User: The target is an aldo/keto reductase from Bacillota.

Target sequence: MGKLWNDVRGYDETMEAFAQTCADLQVDYLDMYMLHWPRPHKYHDNYIEMNAASWKAMEDLFKAGKVRSLAVSNFKVHHLEELMERAEIMPVVNQVEFHPSCLQTEIRTFCAQHNIAVQGYSTLDNGKVFQCPEIEQISRELGVSVAQLCTRYAMQHGVTPLVKSVNAERIRDNLKLDFTLDVQMMQRIDAITTCGGSYKDSDEIIF

Starting minibinder sequence: SLFISIVFVFRSKEGAIEIIERLKRYAKKHGNKESEEELSELIEVVESLDEDDTIILFIDIYKDGRVDVYILVFSN

Predicted structure:
Amino acid sequence: MGKLWNDVRGYDETMEAFAQTCADLQVDYLDMYMLHWPRPHKYHDNYIEMNAASWKAMEDLFKAGKVRSLAVSNFKVHHLEELMERAEIMPVVNQVEFHPSCLQTEIRTFCAQHNIAVQGYSTLDNGKVFQCPEIEQISRELGVSVAQLCTRYAMQHGVTPLVKSVNAERIRDNLKLDFTLDVQMMQRIDAITTCGGSYKDSDEIIF
Amino acid sequence: SLFISIVFVFRSKEGAIEIIERLKRYAKKHGNKESEEELSELIEVVESLDEDDTIILFIDIYKDGRVDVYILVFSN
């Protein structure tokens, strides 16, 4: 059984995991290294200390030129505050679920104030946004695909959208964002509360 | 399912394709034919991009050979 990243925390454990990843991919550096979840189930009651230990290893890899940037994923504001209080090097990215009905307003506001970029993953790759008639209606009104609509929407909220890579048509659609959503349309989409999504609470994950 | 999240930035299609080939070998070694096929399709997509596009790969690697790749492309 190999090491499992979500439940791997600690200085030595993080260094070993980095070395194994580099060996598996036959590379000697990464452009970005990321803590995937702030509060793994294994460390539910001591995640602050364990994250700080892992972050120290990531900082040392950064200083050694083996990782060019450090990031986190699924961090709420309090998770960011707890990490940043102990960190020498700040995360440059926080990757979170973002789509209509999942706006992450508090997280986005905090990240903007601290020069942390927000990258949005969504359920588009899992088909969940397609179960939202309001989004389908707006896409028809505008003559764009649902993927184009959600991607443009994320960008206009300052969120870099991530698209799963298995469909060439969807990748090309992301490149065709030569339209904009006006203020009234942005407000209309902001008001939608019923689109599908994972909506995982990063303080209560079971993995 | 537990996975490793990593990122690479490429200024050439050749570099991106080489990393995707390594991911495909990983999937093959672990017997994950679905990921192997998906990564072959991703190579075709990357080959169709402009030579000066910047390519960012976000990669989730699972112990059972599953590989999920998310891609951003910036045209210049």

Model: All the structures and effects that follow are computed, and none is confirmed by experiment.

User: What does Ile4Leu + Phe8Tyr + Val69Arg do to the binder?

Model: This mutant is predicted to weaken binding, so the starting design remains the parent, the best design so far. In the parent's first strand, Ile4 rests against target Trp5, and Phe8 against target Leu25, Val27 and Leu30. Val69, in the third strand, forms backbone hydrogen bonds with target Ser165. The mutant cannot be placed reliably on the target, so its contacts are unknown and no single substitution can be blamed.

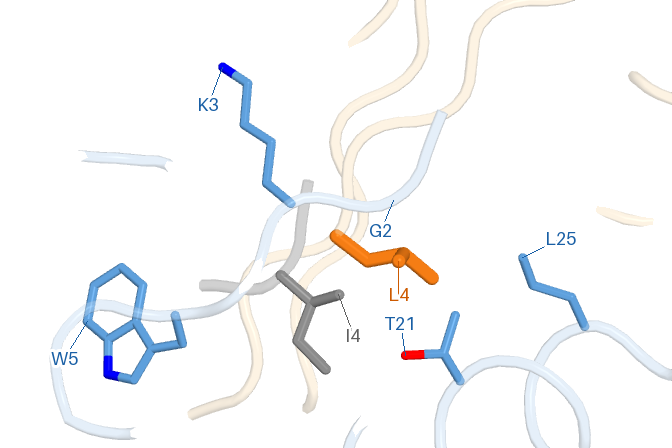
Ile4Leu near target Trp5, Thr21 and Leu25, with the old side chain in gray, the new one in orange and target residues in blue. These views use one predicted model apiece and draw its polar contacts as dashes; some don't hold up in repeat predictions, and the text doesn't count them.

User: How about Phe8Asn + Leu72Gln + Val73Phe?

Model: The predicted effect is neutral, and the parent stays. The small, polar Asn8 gives up the phenylalanine's hydrophobic contacts and only grazes target Leu30 and Asp31. In the third strand, Leu72 lies against target Thr160 and Leu162, whereas Gln72 just brushes Thr160 and Pro161. Phe73 meets target Leu175, as the valine does. The larger ring might offset the losses, but the three effects cannot be separated.

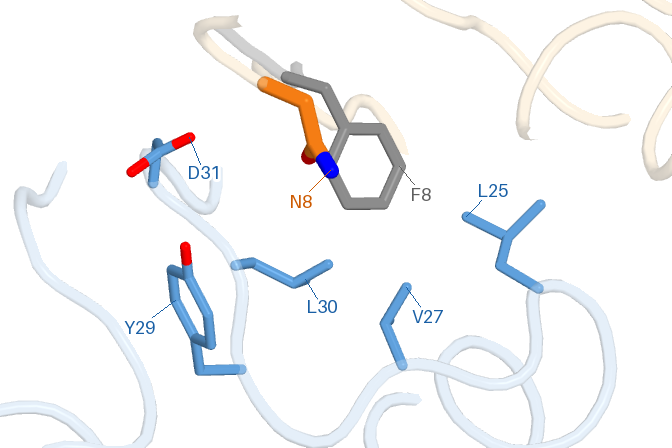
Phe8Asn with target Leu25, Val27, Leu30 and Asp31.

User: And Leu2Met + Phe58Ile + Asp68Glu?

Model: The calculation shows no real preference, so these are not kept. Binder position 2, in the N-terminal loop, makes only glancing contact either way. In the second strand, Ile58 largely loses the contact that Phe58 has with target Gln119 and Leu162. In the third, Glu68 lacks the salt bridge from Asp68 to target Lys164. However, binder Arg66 no longer sits near the like charge of Lys164, and binder Arg22 gains contact with target Leu25, so gains and losses may cancel.

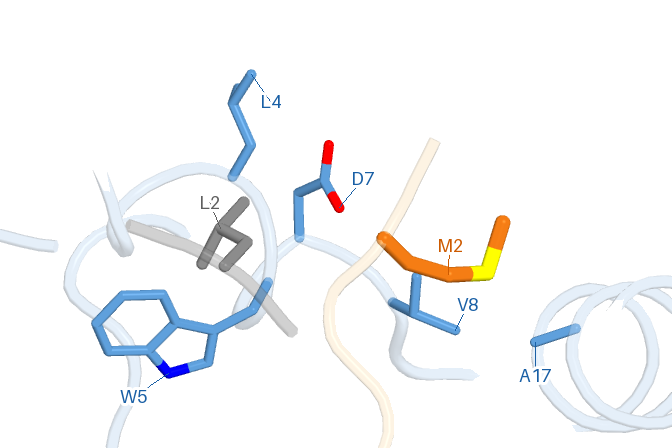
Leu2Met near target Leu4, Trp5 and Asp7, with the old binder laid onto the new pose.

User: What happens with Val69Ser alone?

Model: Predicted binding is about the same, and the parent is unchanged. Val69 uses its backbone to hydrogen-bond with target Ser165, which serine could in principle do too. The mutant's position on the target is uncertain, though, so this is weak evidence that the site tolerates serine.

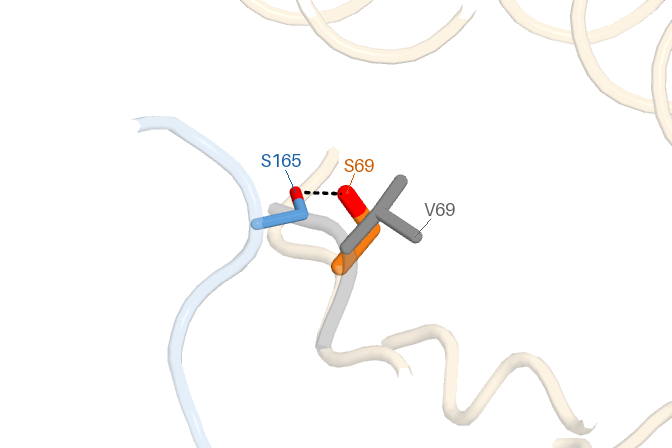
Val69Ser beside target Ser165.

User: What is the effect of Phe3Leu + Ser5Arg + Lys63Trp?

Model: It is strongly favored by the calculation, and this mutant becomes the parent. In the binder's first strand, Ser5 hardly reaches the target. Arg5 pairs its backbone with target Met34, lays its side chain along Met34 and His36, and hydrogen-bonds to His36, Ser73 and Gln95. A long chain with a polar tip seems well suited to reaching these groups.

Binder position 3 switches from target His36 to Ala17, on a helix, while binder Leu2 takes up the His36 contact. In a binder loop, Trp63 leans on target Gln20, where Lys63 has no stable partner. Binder Ser1 and Arg22 also gain contacts, although Ile61 loses target Leu25. Position 5 changes most visibly, but the credit belongs to the three substitutions together.

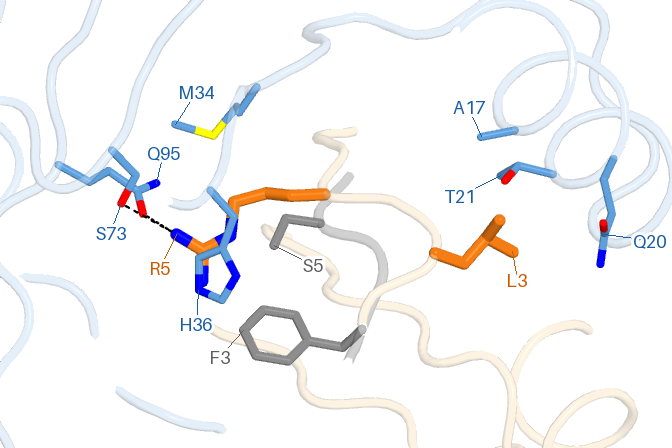
Ser5Arg and Phe3Leu with target Ala17, Met34, His36, Ser73 and Gln95.

User: What does Trp63Arg do to that parent?

Model: It is predicted to weaken binding sharply, so Trp63 stays. Arg63 loses target Gln20 and, like the original lysine, finds no lasting contact. Binder Ser1, Leu3 and Arg22 also lose their contacts with target Asn6, Ala17 and Gln26, respectively. A broad aromatic ring probably steadies this region in a way that a flexible, charged chain does not.

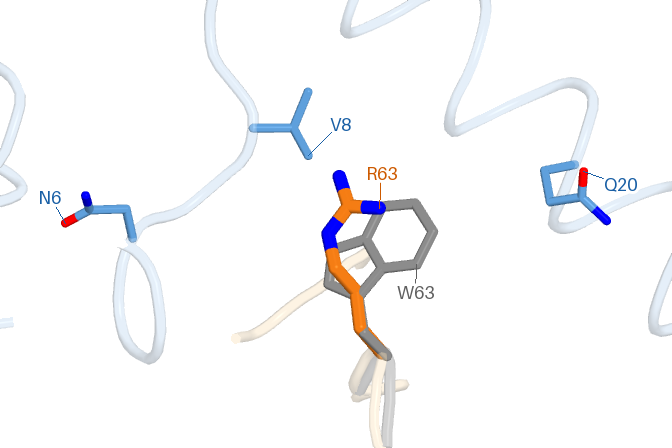
Trp63Arg near target Asn6, Val8 and Gln20.

User: How does Ile71Ala fare?

Model: The predicted effect is strongly negative, and the substitution is dropped. Ile71, in the binder's third strand, pairs its backbone with target Val163 and presses its side chain against Ile171 on a target helix. Ala71 only skims these residues and loses the backbone hydrogen bond. Binder Leu42 also parts from target Ser165, and Ser1 and Ile4 lose contacts. Since alanine has the same backbone groups, the likely lesson is that hydrophobic bulk holds the strand where it can pair.

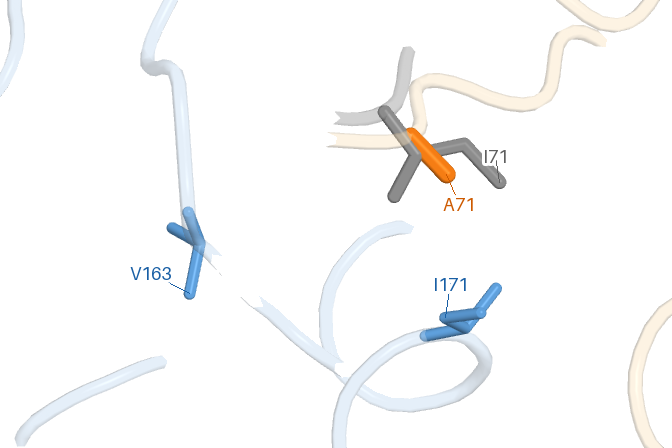
Ile71Ala with target Val163 and Ile171.

User: What about Phe8Tyr by itself?

Model: The calculation disfavors it heavily, so the parent keeps Phe8. Tyr8 still touches target Val27 and Leu30, and adds contact with Tyr29 and a hydrogen bond to its backbone. But it leaves target Leu25, and binder Ser1 and Ile4 lose target Asn6 and Ala17, while Leu2 picks up Trp5. Accommodating the hydroxyl may shift the first strand. The smaller Asn8 is tolerated in a different combination, so the trouble may be the added length more than polarity itself.

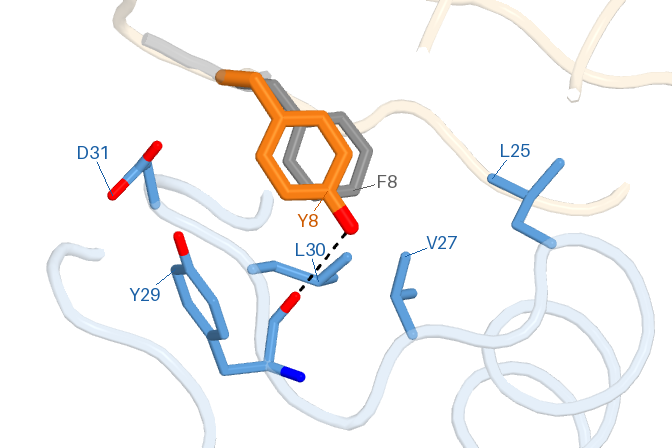
Phe8Tyr among target Leu25, Val27, Tyr29 and Leu30.

User: What comes of Ser1His + Val7Tyr + Arg66Asp?

Model: This mutant is predicted to bind much more weakly and is set aside. In the parent, Ser1 touches target Asn6, Val7 pairs its backbone with the target strand at Asp31 and Met32, and Arg66 sits near target Lys164. Aspartate should relieve that charge repulsion, while tyrosine might crowd the paired strands. With no dependable model of the mutant complex, both ideas remain guesses.

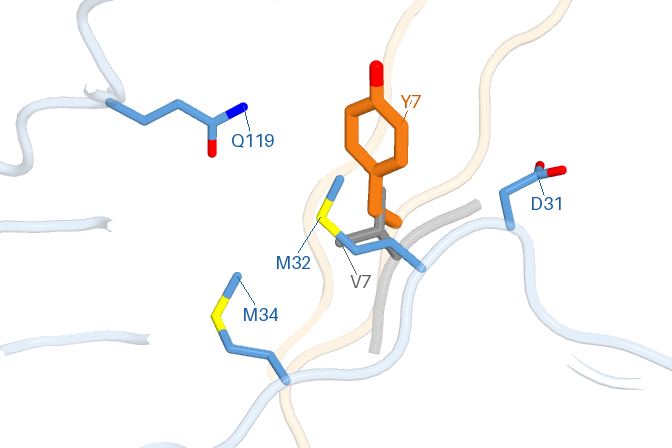
Val7Tyr with target Asp31, Met32, Met34 and Gln119.

User: And Val9Asn?

Model: It is disfavored by the calculation, and Val9 is retained. Both residues touch target Asp31 and hydrogen-bond to it through the binder backbone, so the contacts do not explain the difference. One possibility is that valine, being branched at the beta carbon, supports the first strand better than asparagine does.

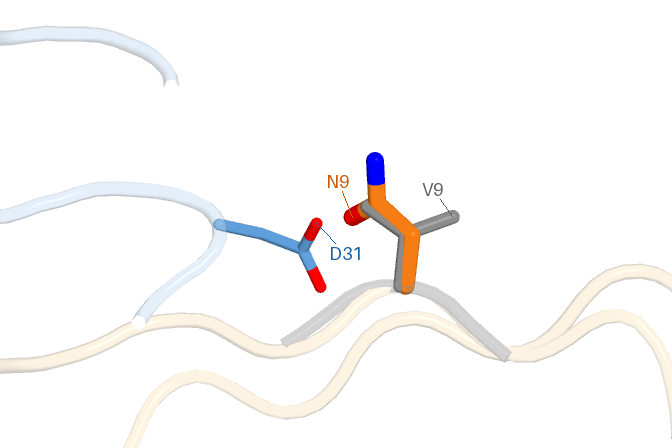
Val9Asn beside target Asp31.

User: What does Arg5Tyr + Arg22Leu + Leu23Met give?

Model: The predicted effect is large and negative, leaving the parent as it is. The mutant replaces Arg5, which hydrogen-bonds to target His36, Ser73 and Gln95. In the binder's first helix, it also replaces Arg22, which bonds to the backbone of target Leu25 and Gln26, and Leu23, which touches Leu25. Losing both arginines is a plausible cause, since leucine has no side-chain donor and tyrosine has a very different shape. No trustworthy placement emerges to check that.

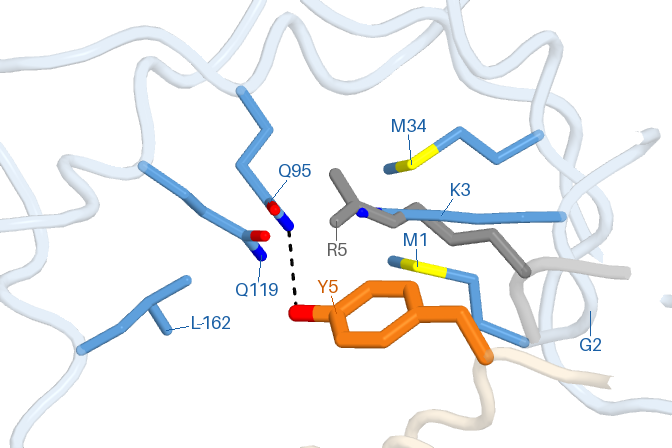
Arg5Tyr near target Met34, Gln95, Gln119 and Leu162.

User: How about Ser48Tyr + Phe58Ile + Tyr70Phe?

Model: The combination is predicted to weaken binding and is not carried forward. Position 48, in the binder's second helix, only grazes target Arg172 with either residue. In the third strand, Phe70 keeps the tyrosine's contacts with target Leu162, Val163 and Lys164. Ile58 again loosens from target Gln119 and Leu162. At the N-terminus, binder Leu3 trades target Ala17 for Trp5, and Leu2 gains a backbone bond to Asn6. Losing the ring at 58 may contribute, but Phe58Ile also appears in a neutral mutant, so the cause is unresolved.

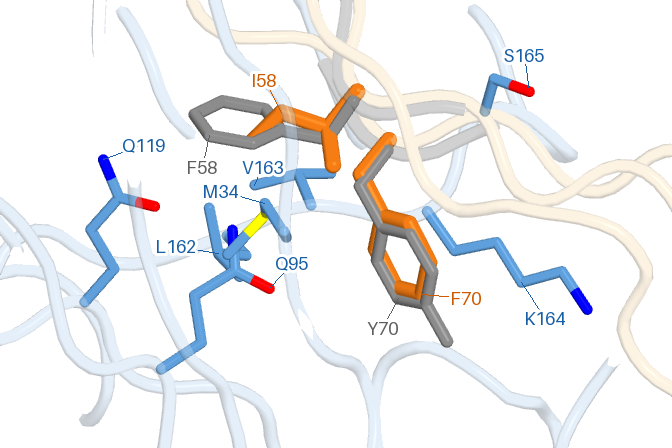
Tyr70Phe and Phe58Ile with target Gln119, Leu162, Val163 and Lys164.

User: What is the result of Arg5Lys?

Model: It is predicted to strengthen binding, and this mutant is the new parent. Lys5 preserves the backbone pairing with target Met34, the contacts with Met34 and His36, and the hydrogen bond to Gln95. It loses the hydrogen bonds to His36 and Ser73, though it rests against Ser73. Extra hydrogen bonds therefore need not improve a prediction. Lysine keeps the reach and charge that serine lacks, and its compact tip may fit more easily than arginine's wide guanidinium group.

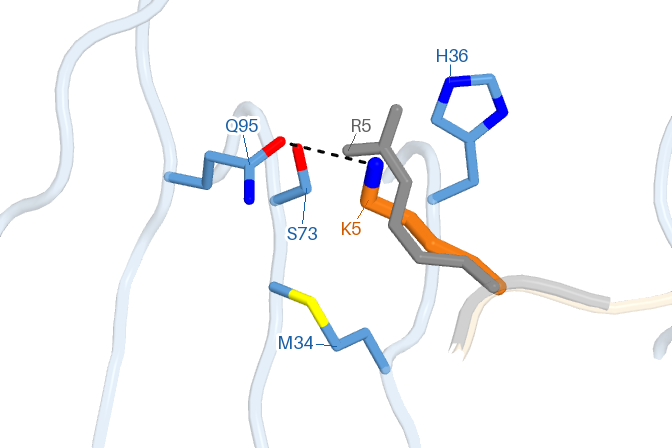
Arg5Lys with target Met34, His36, Ser73 and Gln95.

User: What about Leu2Met + Leu23Ile + Val73Ala?

Model: The calculation strongly disfavors this mutant, so the parent stands. Met2 keeps the contact with target His36, but Ile23 and Ala73 scarcely reach target Leu25 and Leu175, respectively. Binder Ser1 also loses target Asn6, and Leu3 and Ile4 both lose Ala17. Thinner hydrophobic contact with the target's helices is a reasonable explanation, although no one substitution is isolated.

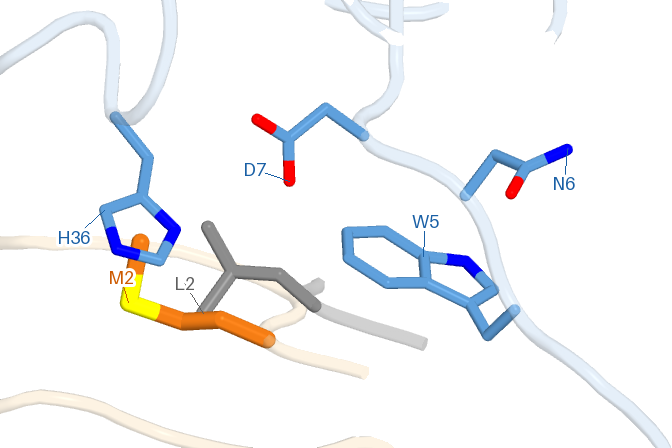
Leu2Met near target Trp5, Asn6, Asp7 and His36.

User: And Asp68Glu on its own?

Model: Predicted binding is essentially unchanged, and Asp68 stays. In this parent, Asp68 has no consistent target contact, and the longer Glu68 only brushes target Lys164. Binder Tyr70 gains a contact with target Tyr121, to no evident benefit. The starting design's salt bridge thus seems dispensable.

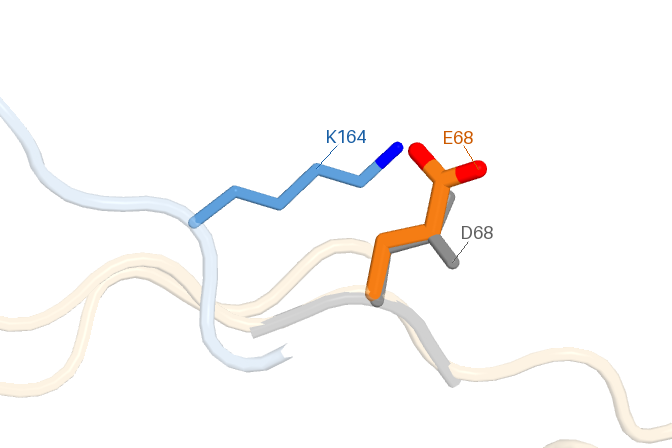
Asp68Glu beside target Lys164.

User: Which design is best overall?

Model: The best carries Phe3Leu + Ser5Lys + Lys63Trp relative to the start. It is predicted to bind far more strongly, and its interface is modelled with confidence.

Final sequence: SLLIKIVFVFRSKEGAIEIIERLKRYAKKHGNKESEEELSELIEVVESLDEDDTIILFIDIYWDGRVDVYILVFSN

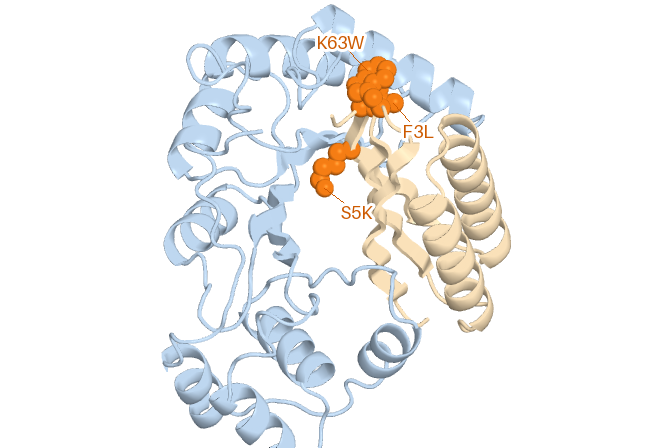
The whole final complex, with the target in pale blue, the binder in pale orange and the side chains that differ from the start as orange spheres.

User: What does this target want from a binder?

Model: The predictions favor backbone pairing along two stretches. Binder Lys5, Val7 and Val9 hydrogen-bond to the target strand from Asp31 to Met34, while binder Val69 and Ile71 pair with target Ser165 and Val163.

Among side chains, they favor a long, positively charged residue at binder position 5 that reaches target Gln95, with lysine ahead of arginine. They also favor phenylalanine over tyrosine at 8, against target Leu25, Val27 and Leu30, valine over asparagine at 9, and a bulky hydrophobic residue at 71, against target Ile171. Tryptophan is preferred to arginine at 63, though its Gln20 contact is not evident in the final model, so its role may be indirect.

Binder Arg22 and Leu23 by target Leu25, Phe58 and Tyr70 by Leu162, and Val73 by Leu175 look worth keeping, but the evidence comes only from combined substitutions. Lengthening the acid at 68 brings no predicted gain. The calculations argue against trimming hydrophobic anchors to alanine, and against adding a hydrogen bond at the cost of a close nonpolar fit.